Student: Which surface of the target does this minibinder cover? The target is a deazaflavin-dependent oxidoreductase of the nitroreductase family, from the Terrabacteria group.

Target sequence: MNATRYIAPTGIDPIMNRMFNALPKWGIGVMGSRLLAVRGRSSGEWRTTMVNVLNDVDGTRYLVAPRGRTQWVRNIRVAGGGELRLGRRTEVFTVTEVADADKVPVLRLYLQKWGWEVGKFFEGVTKDATDAELAAIAPGFPVFRIN

Starting binder: SLEELLERLEREMIRMMKFLIKLKALFFELFEDDDDDDDDDDGGVTPEQRRRQAAFANFYSDMAEELIRKIEAKERLRRRQ

Structure prediction before any mutation:
């Protein structure tokens, strides 16, 4: 996989119906979701989407783009940060992009938490994959550490 | 009773969580990268589509904050036992 990888949205599908049927197991994952607001790289206007904020055991937080180099990824690489919003609650933050060599433990943790939601983008690589398998796909998955 | 209030709060929290899971899944399948950031030469989402994405995300965000408030309220009530 390469750094320009992108998977476009395809609309509602049968996997989404299966996710609805497993709701109790995934309720904790909802609590990690935030509205991500980042300045547009050309317009300077606020652009918003939803992201899953991954918490590591040491309190470090990460953003991962399972679809690859999305518009919010392109924006945050220029802006260096943005806002995480939850209703009226707002957190201003900055990021440092994680190098490919350092992504493996983050991607494994991300798949452990949200593999039920995003596993289809990982082309068969799961939380149980070897470090080598995760390292091989890492360039296709932008990862940002929240500072 | 306090027990009845806690049970009612728990049922409401579960219902809201189920709803939010559906909304989150729907957003990721419909909108995650439709938010175009206007390279002048690129085709992308219209301003109207951008407004719909923002409205959907804001609605989710408001509901998720309300769920968090209910969790906090339940925790306060439980500690009083």
């Amino acid at each position: 996989m390469n750094a320009t990888r992108y998977i476009a949205p395809t609309g509602i599908d049968p996997i989404m119906n299966r996710m609805f049927n497993a709701l109790p197991k995934w309720g904790i994952g909802v609590m990690g979701s935030r509205l991500l607001a980042v300045r547009g790289r050309s317009s300077g206007e606020w652009r918003t989407t939803m992201v899953n904020v991954l918490n590591d055991v040491d309190g470090t937080r990460y953003l991962v783009a399972p679809r690859g180099r999305t518009q919010w990824v392109r924006n945050i690489r220029v802006a260096g940060g943005g806002e995480l919003r939850l209703g009226r609650r707002t957190e201003v933050f900055t990021v440092t992009e994680v190098a490919d060599a350092d992504k493996v433990p983050v991607l494994r943790l991300y798949l452990q938490k949200w593999g039920w939601e995003v596993g289809k983008f990982f082309e068969g690589v799961t939380k149980d994959a070897t470090d080598a398998e995760l390292a091989a796909i890492a360039p296709g998955f932008p990862v940002f550490r929240i500072n | 009773s306090l027990e009845e209030l806690l049970e009612r709060l728990e049922r409401e929290m579960i219902r809201m969580m189920k709803f939010l899971i559906k909304l989150k899944a729907l957003f990721f399948e419909l909108f995650e990268d439709d938010d175009d950031d206007d390279d002048d030469d690129d085709g992308g989402v219209t301003p109207e589509q951008r407004r719909r994405q923002a409205a959907f995300a804001n609605f989710y965000s408001d509901m998720a904050e309300e769920l968090i408030r209910k969790i906090e309220a339940k925790e306060r009530l439980r500690r009083r036992q």

Tutor: The binder's two helices lie across the target's G27 to M31 loop, strand residues S33, L35, M50 and L86, and a rim bearing R47, R67 and R89. All structures and outcomes here are computed predictions, unconfirmed by experiment. Each step is compared with the parent sequence, the best design so far.

Student: Would I regret ordering K24P+A57G+Y60I?

Tutor: Probably; predicted binding gets far worse, and no reliable pose emerges. Binder K24 hydrogen-bonds to target S33 and N52 and pairs with E117, while binder A57 rests on target L35 and binder Y60 on target V30, S33 and M50. Proline and glycine also destabilize helices, so there are several possible culprits.

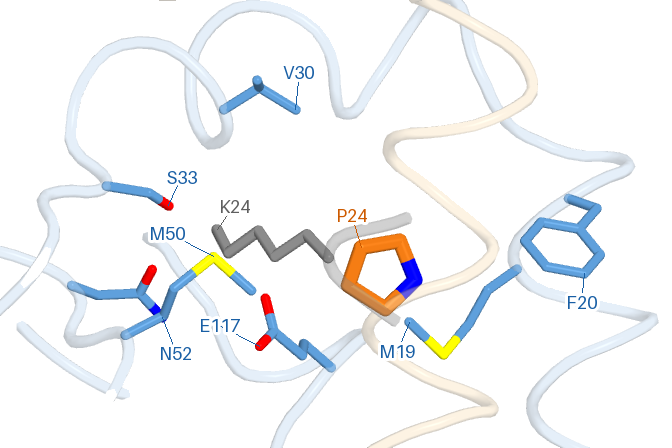
K24P laid onto the earlier pose near target S33, N52 and E117, with the old side chain gray, the new one orange and target residues blue. In every panel, a dashed line is a polar contact in that particular model; the discussion ignores those that don't recur across predictions.

Student: How does E29P+L30R+I68V stack up against the parent sequence?

Tutor: Roughly level in predicted binding. Binder positions 29 and 30 start without stable contacts, and P29 gains a backbone hydrogen bond to target R67. The shorter V68 keeps target L86 but loses M31. The parent sequence stays.

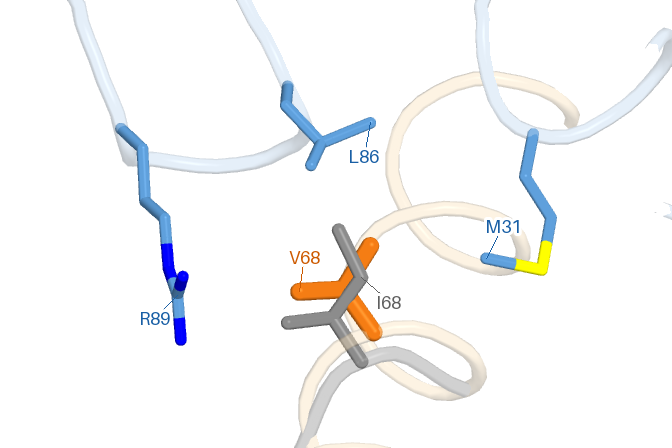
I68V beside target M31, L86 and R89.

Student: How would you describe the impact of D36I+D37I+D62R on binding?

Tutor: Negligible, the prediction suggests, although the pose shifts. The two loop aspartates only graze the target, and the isoleucines find no lasting partner. Position 62, in the second helix, brushes target G87 with either charge. None is kept.

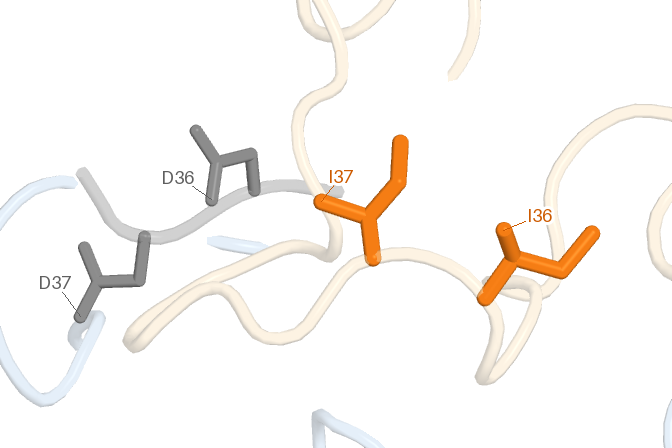
D36I and D37I, with the old binder laid onto the new pose and no target residue close enough to draw.

Student: Is F31Y+D34G+A64L deleterious to binding?

Tutor: No, it is predicted to be advantageous, and all three enter the parent sequence. On the second helix, A64 hardly reaches target L86, whereas leucine nestles against M31, S33 and L86. Binder Y31 has no stable contact and G34 only skims target Q71. Filling a largely hydrophobic gap is the likeliest explanation, though A64L is not tested alone.

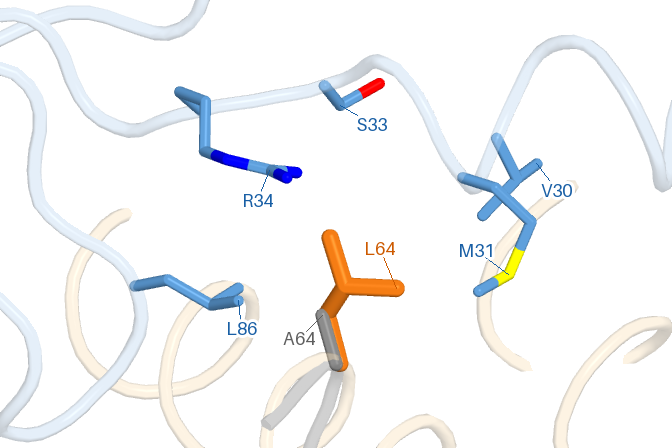
A64L among target V30, M31, S33 and L86.

Student: Should D37E be considered a downgrade?

Tutor: No, essentially a lateral move in the prediction, and it is not kept. In the binder's loop, D37 now lies against target R41, while glutamate just brushes R47. Binder D36 picks up a salt bridge to target R41, so neighboring acids may cover for one another.

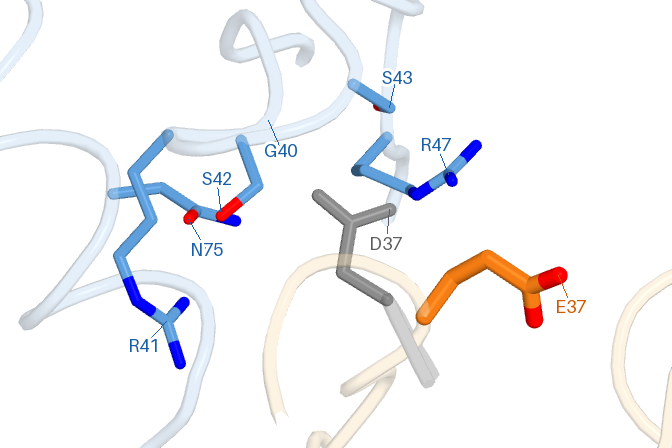
D37E near target R41, S42 and R47.

Student: Is A54M+L64F+E65S an order I'd regret?

Tutor: Probably; modelled binding is far worse, without a trustworthy pose. All three lie in the second helix, where A54 only grazes target T48. Phenylalanine may overfill the leucine's space, and serine cannot replace binder E65's salt bridge to target R89.

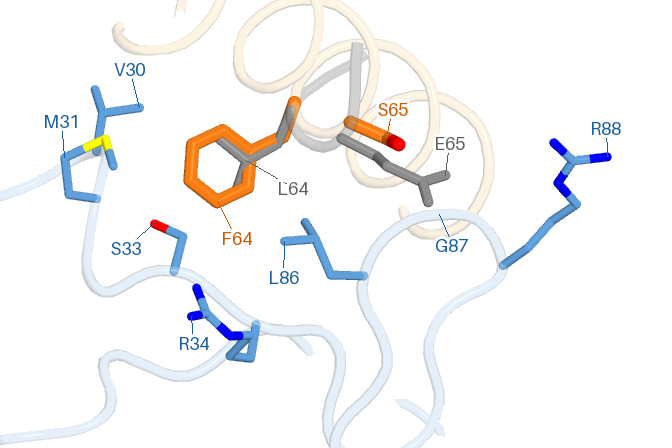
L64F and E65S by target M31, S33, L86 and R88.

Student: How does M17L compare with the parent sequence?

Tutor: About level, as computed, so methionine stays. In the first helix, M17 leans on target G27, while leucine meets L23 and V30 instead. One hydrophobic contact seems as useful as the other.

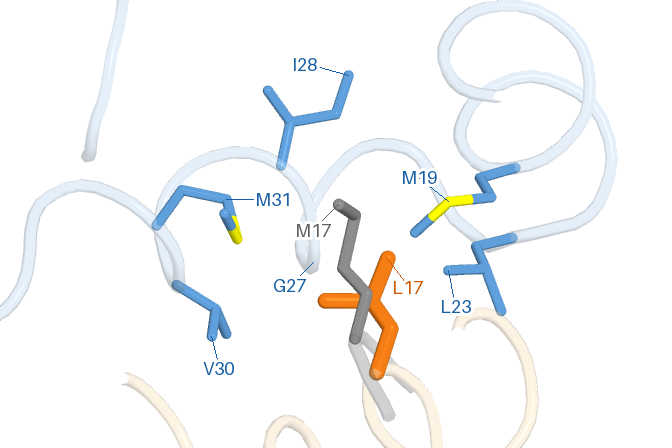
M17L near target L23, G27 and V30.

Student: And what is the impact of M17D?

Tutor: Positive, according to the prediction, and it joins the parent sequence. Aspartate trades the contact with target G27 for one with I28, and hydrogen-bonds to the backbone of G29 and V30. A short carboxylate can accept bonds from a loop's exposed amides, which plausibly explains why it beats both methionine and leucine.

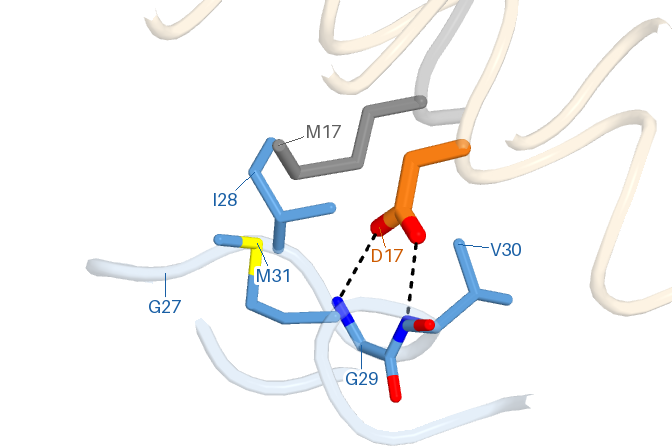
M17D beside the target loop from G27 to M31.

Student: Does E32S+E65G+E72D harm binding?

Tutor: Yes, it is predicted to be severely deleterious, leaving no dependable pose. Binder loop residue E32 touches target P9, and binder E72 has no stable partner in this parent sequence. Glycine at 65 removes the side chain that lies on target L86 and G87 and pairs with R89, and may loosen the second helix.

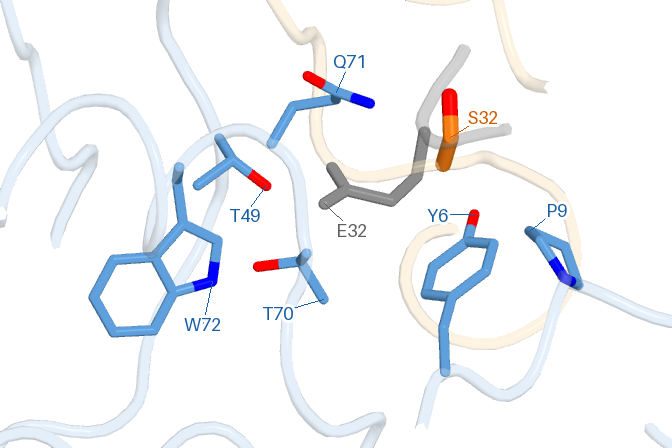
E32S near target Y6, P9 and T70.

Student: Would F28H+D38E+R69D count as a downgrade?

Tutor: No, a predicted upgrade, and all three are carried forward. In the first helix, histidine keeps phenylalanine's contact with target M50 and adds a hydrogen bond to its backbone. In the second, the unengaged R69 becomes an aspartate that pairs with target R89. Binder position 38 stays unengaged. Either new polar contact could be responsible.

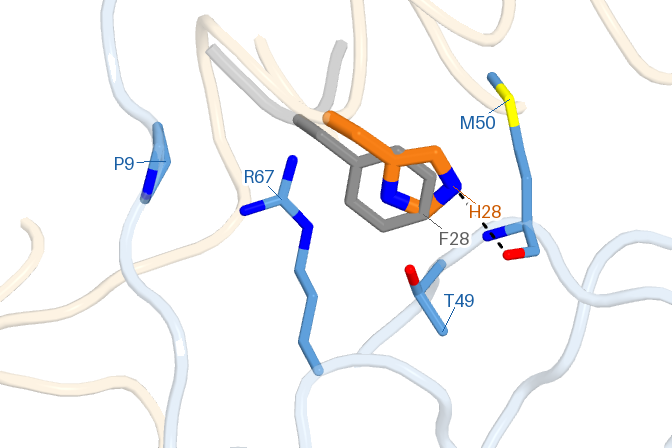
F28H near target T49, M50 and R67.

Student: Would I be sorry to have ordered D17V+E29I+D41E?

Tutor: Probably; predicted binding gets worse. Valine touches target L23 and G27 but loses the aspartate's backbone hydrogen bonds. Binder E29 now bonds to the backbone of target T10 and G11 and pairs with R67, which isoleucine cannot do. In the binder's loop, E41 retains most of D41's contacts, including target S43 and R47, so I suspect the other two.

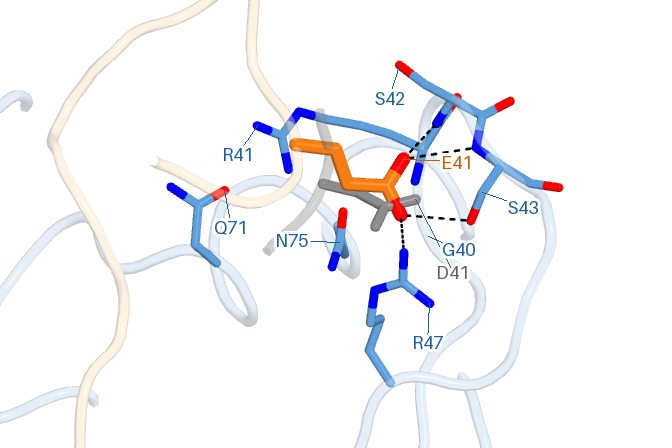
D41E among target R41, S42, S43 and R47.

Student: Where does I21Q+A54F+I68V stand against the parent sequence?

Tutor: Far behind it in the prediction. Binder I21, in the first helix, sits among target L23, V30 and W116; glutamine loses L23 and puts a polar group in hydrophobic surroundings. F54 presses on target T48, which alanine only grazes. V68 keeps target L86 and appeared in an earlier neutral step, making it the weakest suspect.

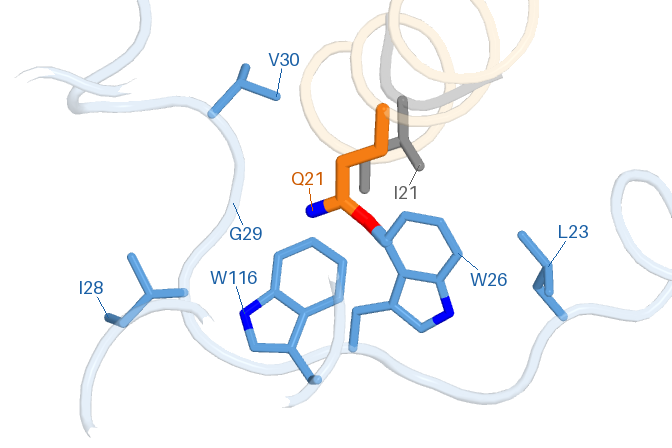
I21Q near target L23, V30 and W116.

Student: What impact does E32F have?

Tutor: Strongly negative, the prediction says. Binder E32 lies against target R67 and T70, with its backbone bonded to Y6. Phenylalanine holds none of these, and binder G34 and D40 lose backbone bonds too. This lone substitution suggests that an aromatic ring here dislodges the loop from a polar site.

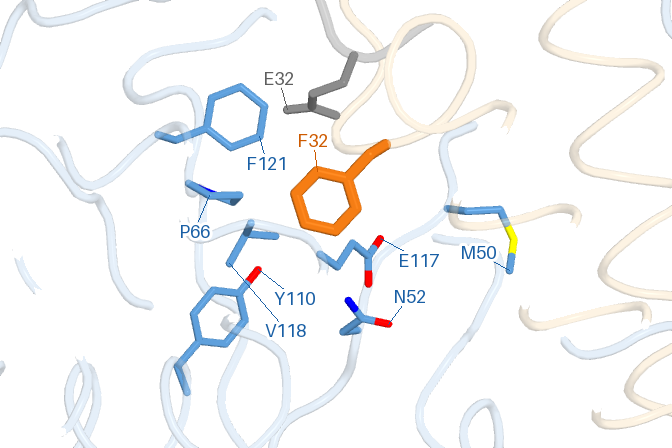
E32F, with the old binder laid onto the new pose, near target M50, N52, E117 and F121.

Student: Is E29I+D62E+I71T detrimental to binding?

Tutor: Yes, it is predicted to be deleterious. I29 touches target T10, G11 and I12, but again forfeits the glutamate's hydrogen bonds and salt bridge. Binder T71, in the second helix, keeps target M31 and loses I28, while position 62 still skims target G87. Both steps containing E29I fall behind, though neither isolates it.

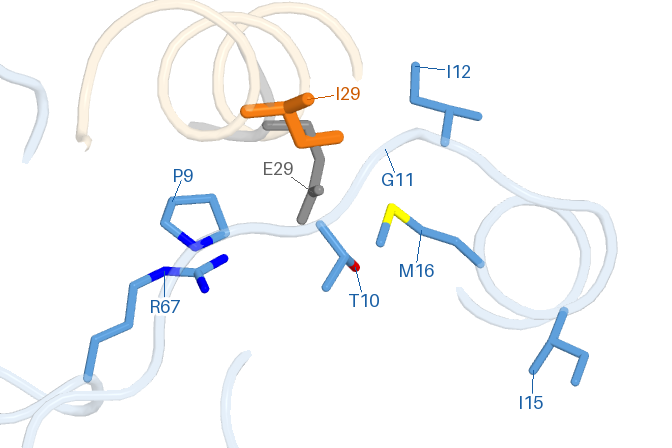
E29I by target T10, G11, I12 and R67.

Student: Should I regard K24R+E32I+Y60R as a downgrade?

Tutor: Yes, a large predicted one, with no credible pose. Arginine keeps binder K24's charge but may not fit between target M50, N52 and E117. Binder Y60, which bonds to target S33 and covers M50, loses its ring, and position 32 again turns hydrophobic. The blame cannot be divided.

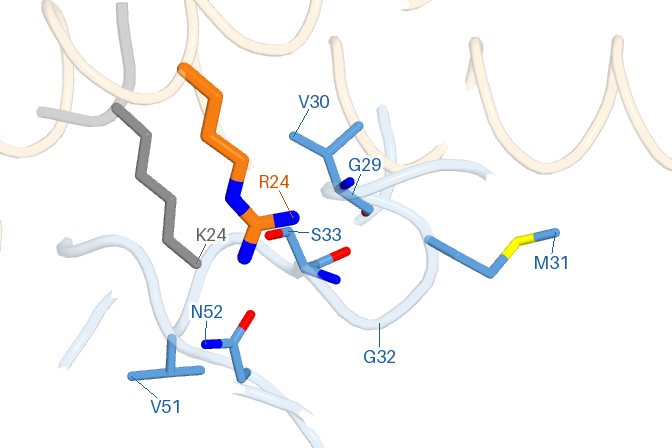
K24R laid onto the earlier pose near target V30, S33 and N52.

Student: Would I regret an order of L30I+E32P+E65R?

Tutor: Probably; binding is expected to be far worse. R65 still touches target L86, but puts a positive charge beside R89, where glutamate forms a salt bridge. P32 meets target P9 in place of Y6, R67 and T70. Binder I30 rests more firmly on target I12, evidently too little to compensate.

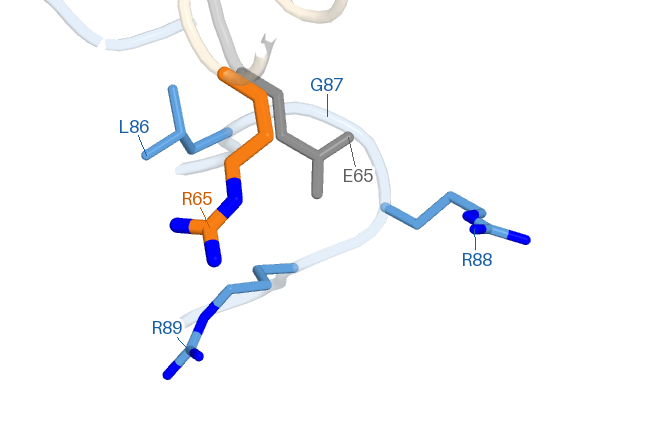
E65R beside target L86, G87, R88 and R89.

Student: How does D39Q+L64I+E72M measure up to the parent sequence?

Tutor: Far behind, as modelled. I64 keeps target V30 and L86 but loses S33, perhaps because its branch lies nearer the backbone than leucine's. M72 gives up the salt bridge that binder E72 now makes with target R89. Binder loop position 39 goes from unengaged to grazing target S42, and probably matters least.

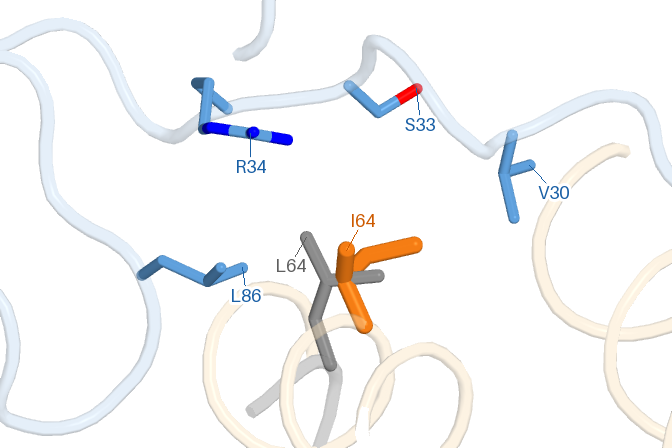
L64I near target V30, S33 and L86.

Student: Which design comes out best overall?

Tutor: The one carrying M17D+F28H+F31Y+D34G+D38E+A64L+R69D. It is predicted to bind far better than the start, with a confidently modelled interface.

Final binder: SLEELLERLEREMIRMDKFLIKLKALFHELYEDGDDDEDDDDGGVTPEQRRRQAAFANFYSDMLEELIDKIEAKERLRRRQ

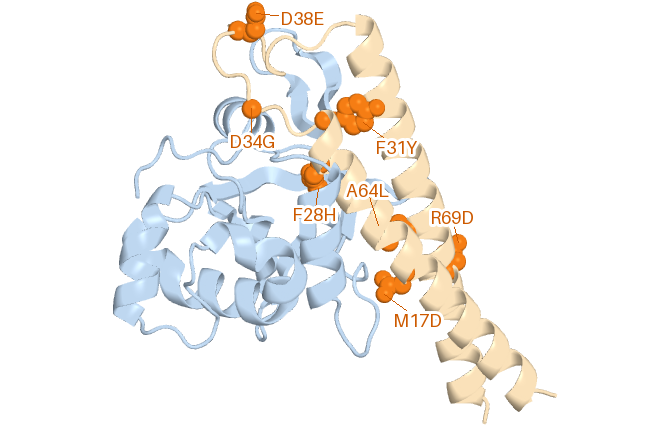
The whole final complex, with the target pale blue, the binder pale orange and side chains that differ from the start as orange spheres.

Student: So what does this target want from a binder?

Tutor: The predictions favor hydrophobic packing surrounded by well-placed polar groups. Binder I21 fits against target L23, V30 and W116, and binder L64 against target V30, S33 and L86. Binder K24, H28 and Y60 gather around target M50, each adding a hydrogen bond. Aspartate at binder position 17 suits the backbone of target G29 and V30, the only gain traced to a single substitution.

The arginine-rich rim appears to favor acids: binder E29 and E32 by target R67, binder D41 and D42 by target R47, and binder E65, D69 and E72 by target R89. Binder positions 36, 37 and 62 look tolerant.

The clearest thing to avoid is phenylalanine at binder position 32. With less certainty, since these substitutions come in groups, the predictions also disfavor losing the acid at 29 or 65, a polar residue at 21, bulk at 54, and replacing K24, Y60 or L64.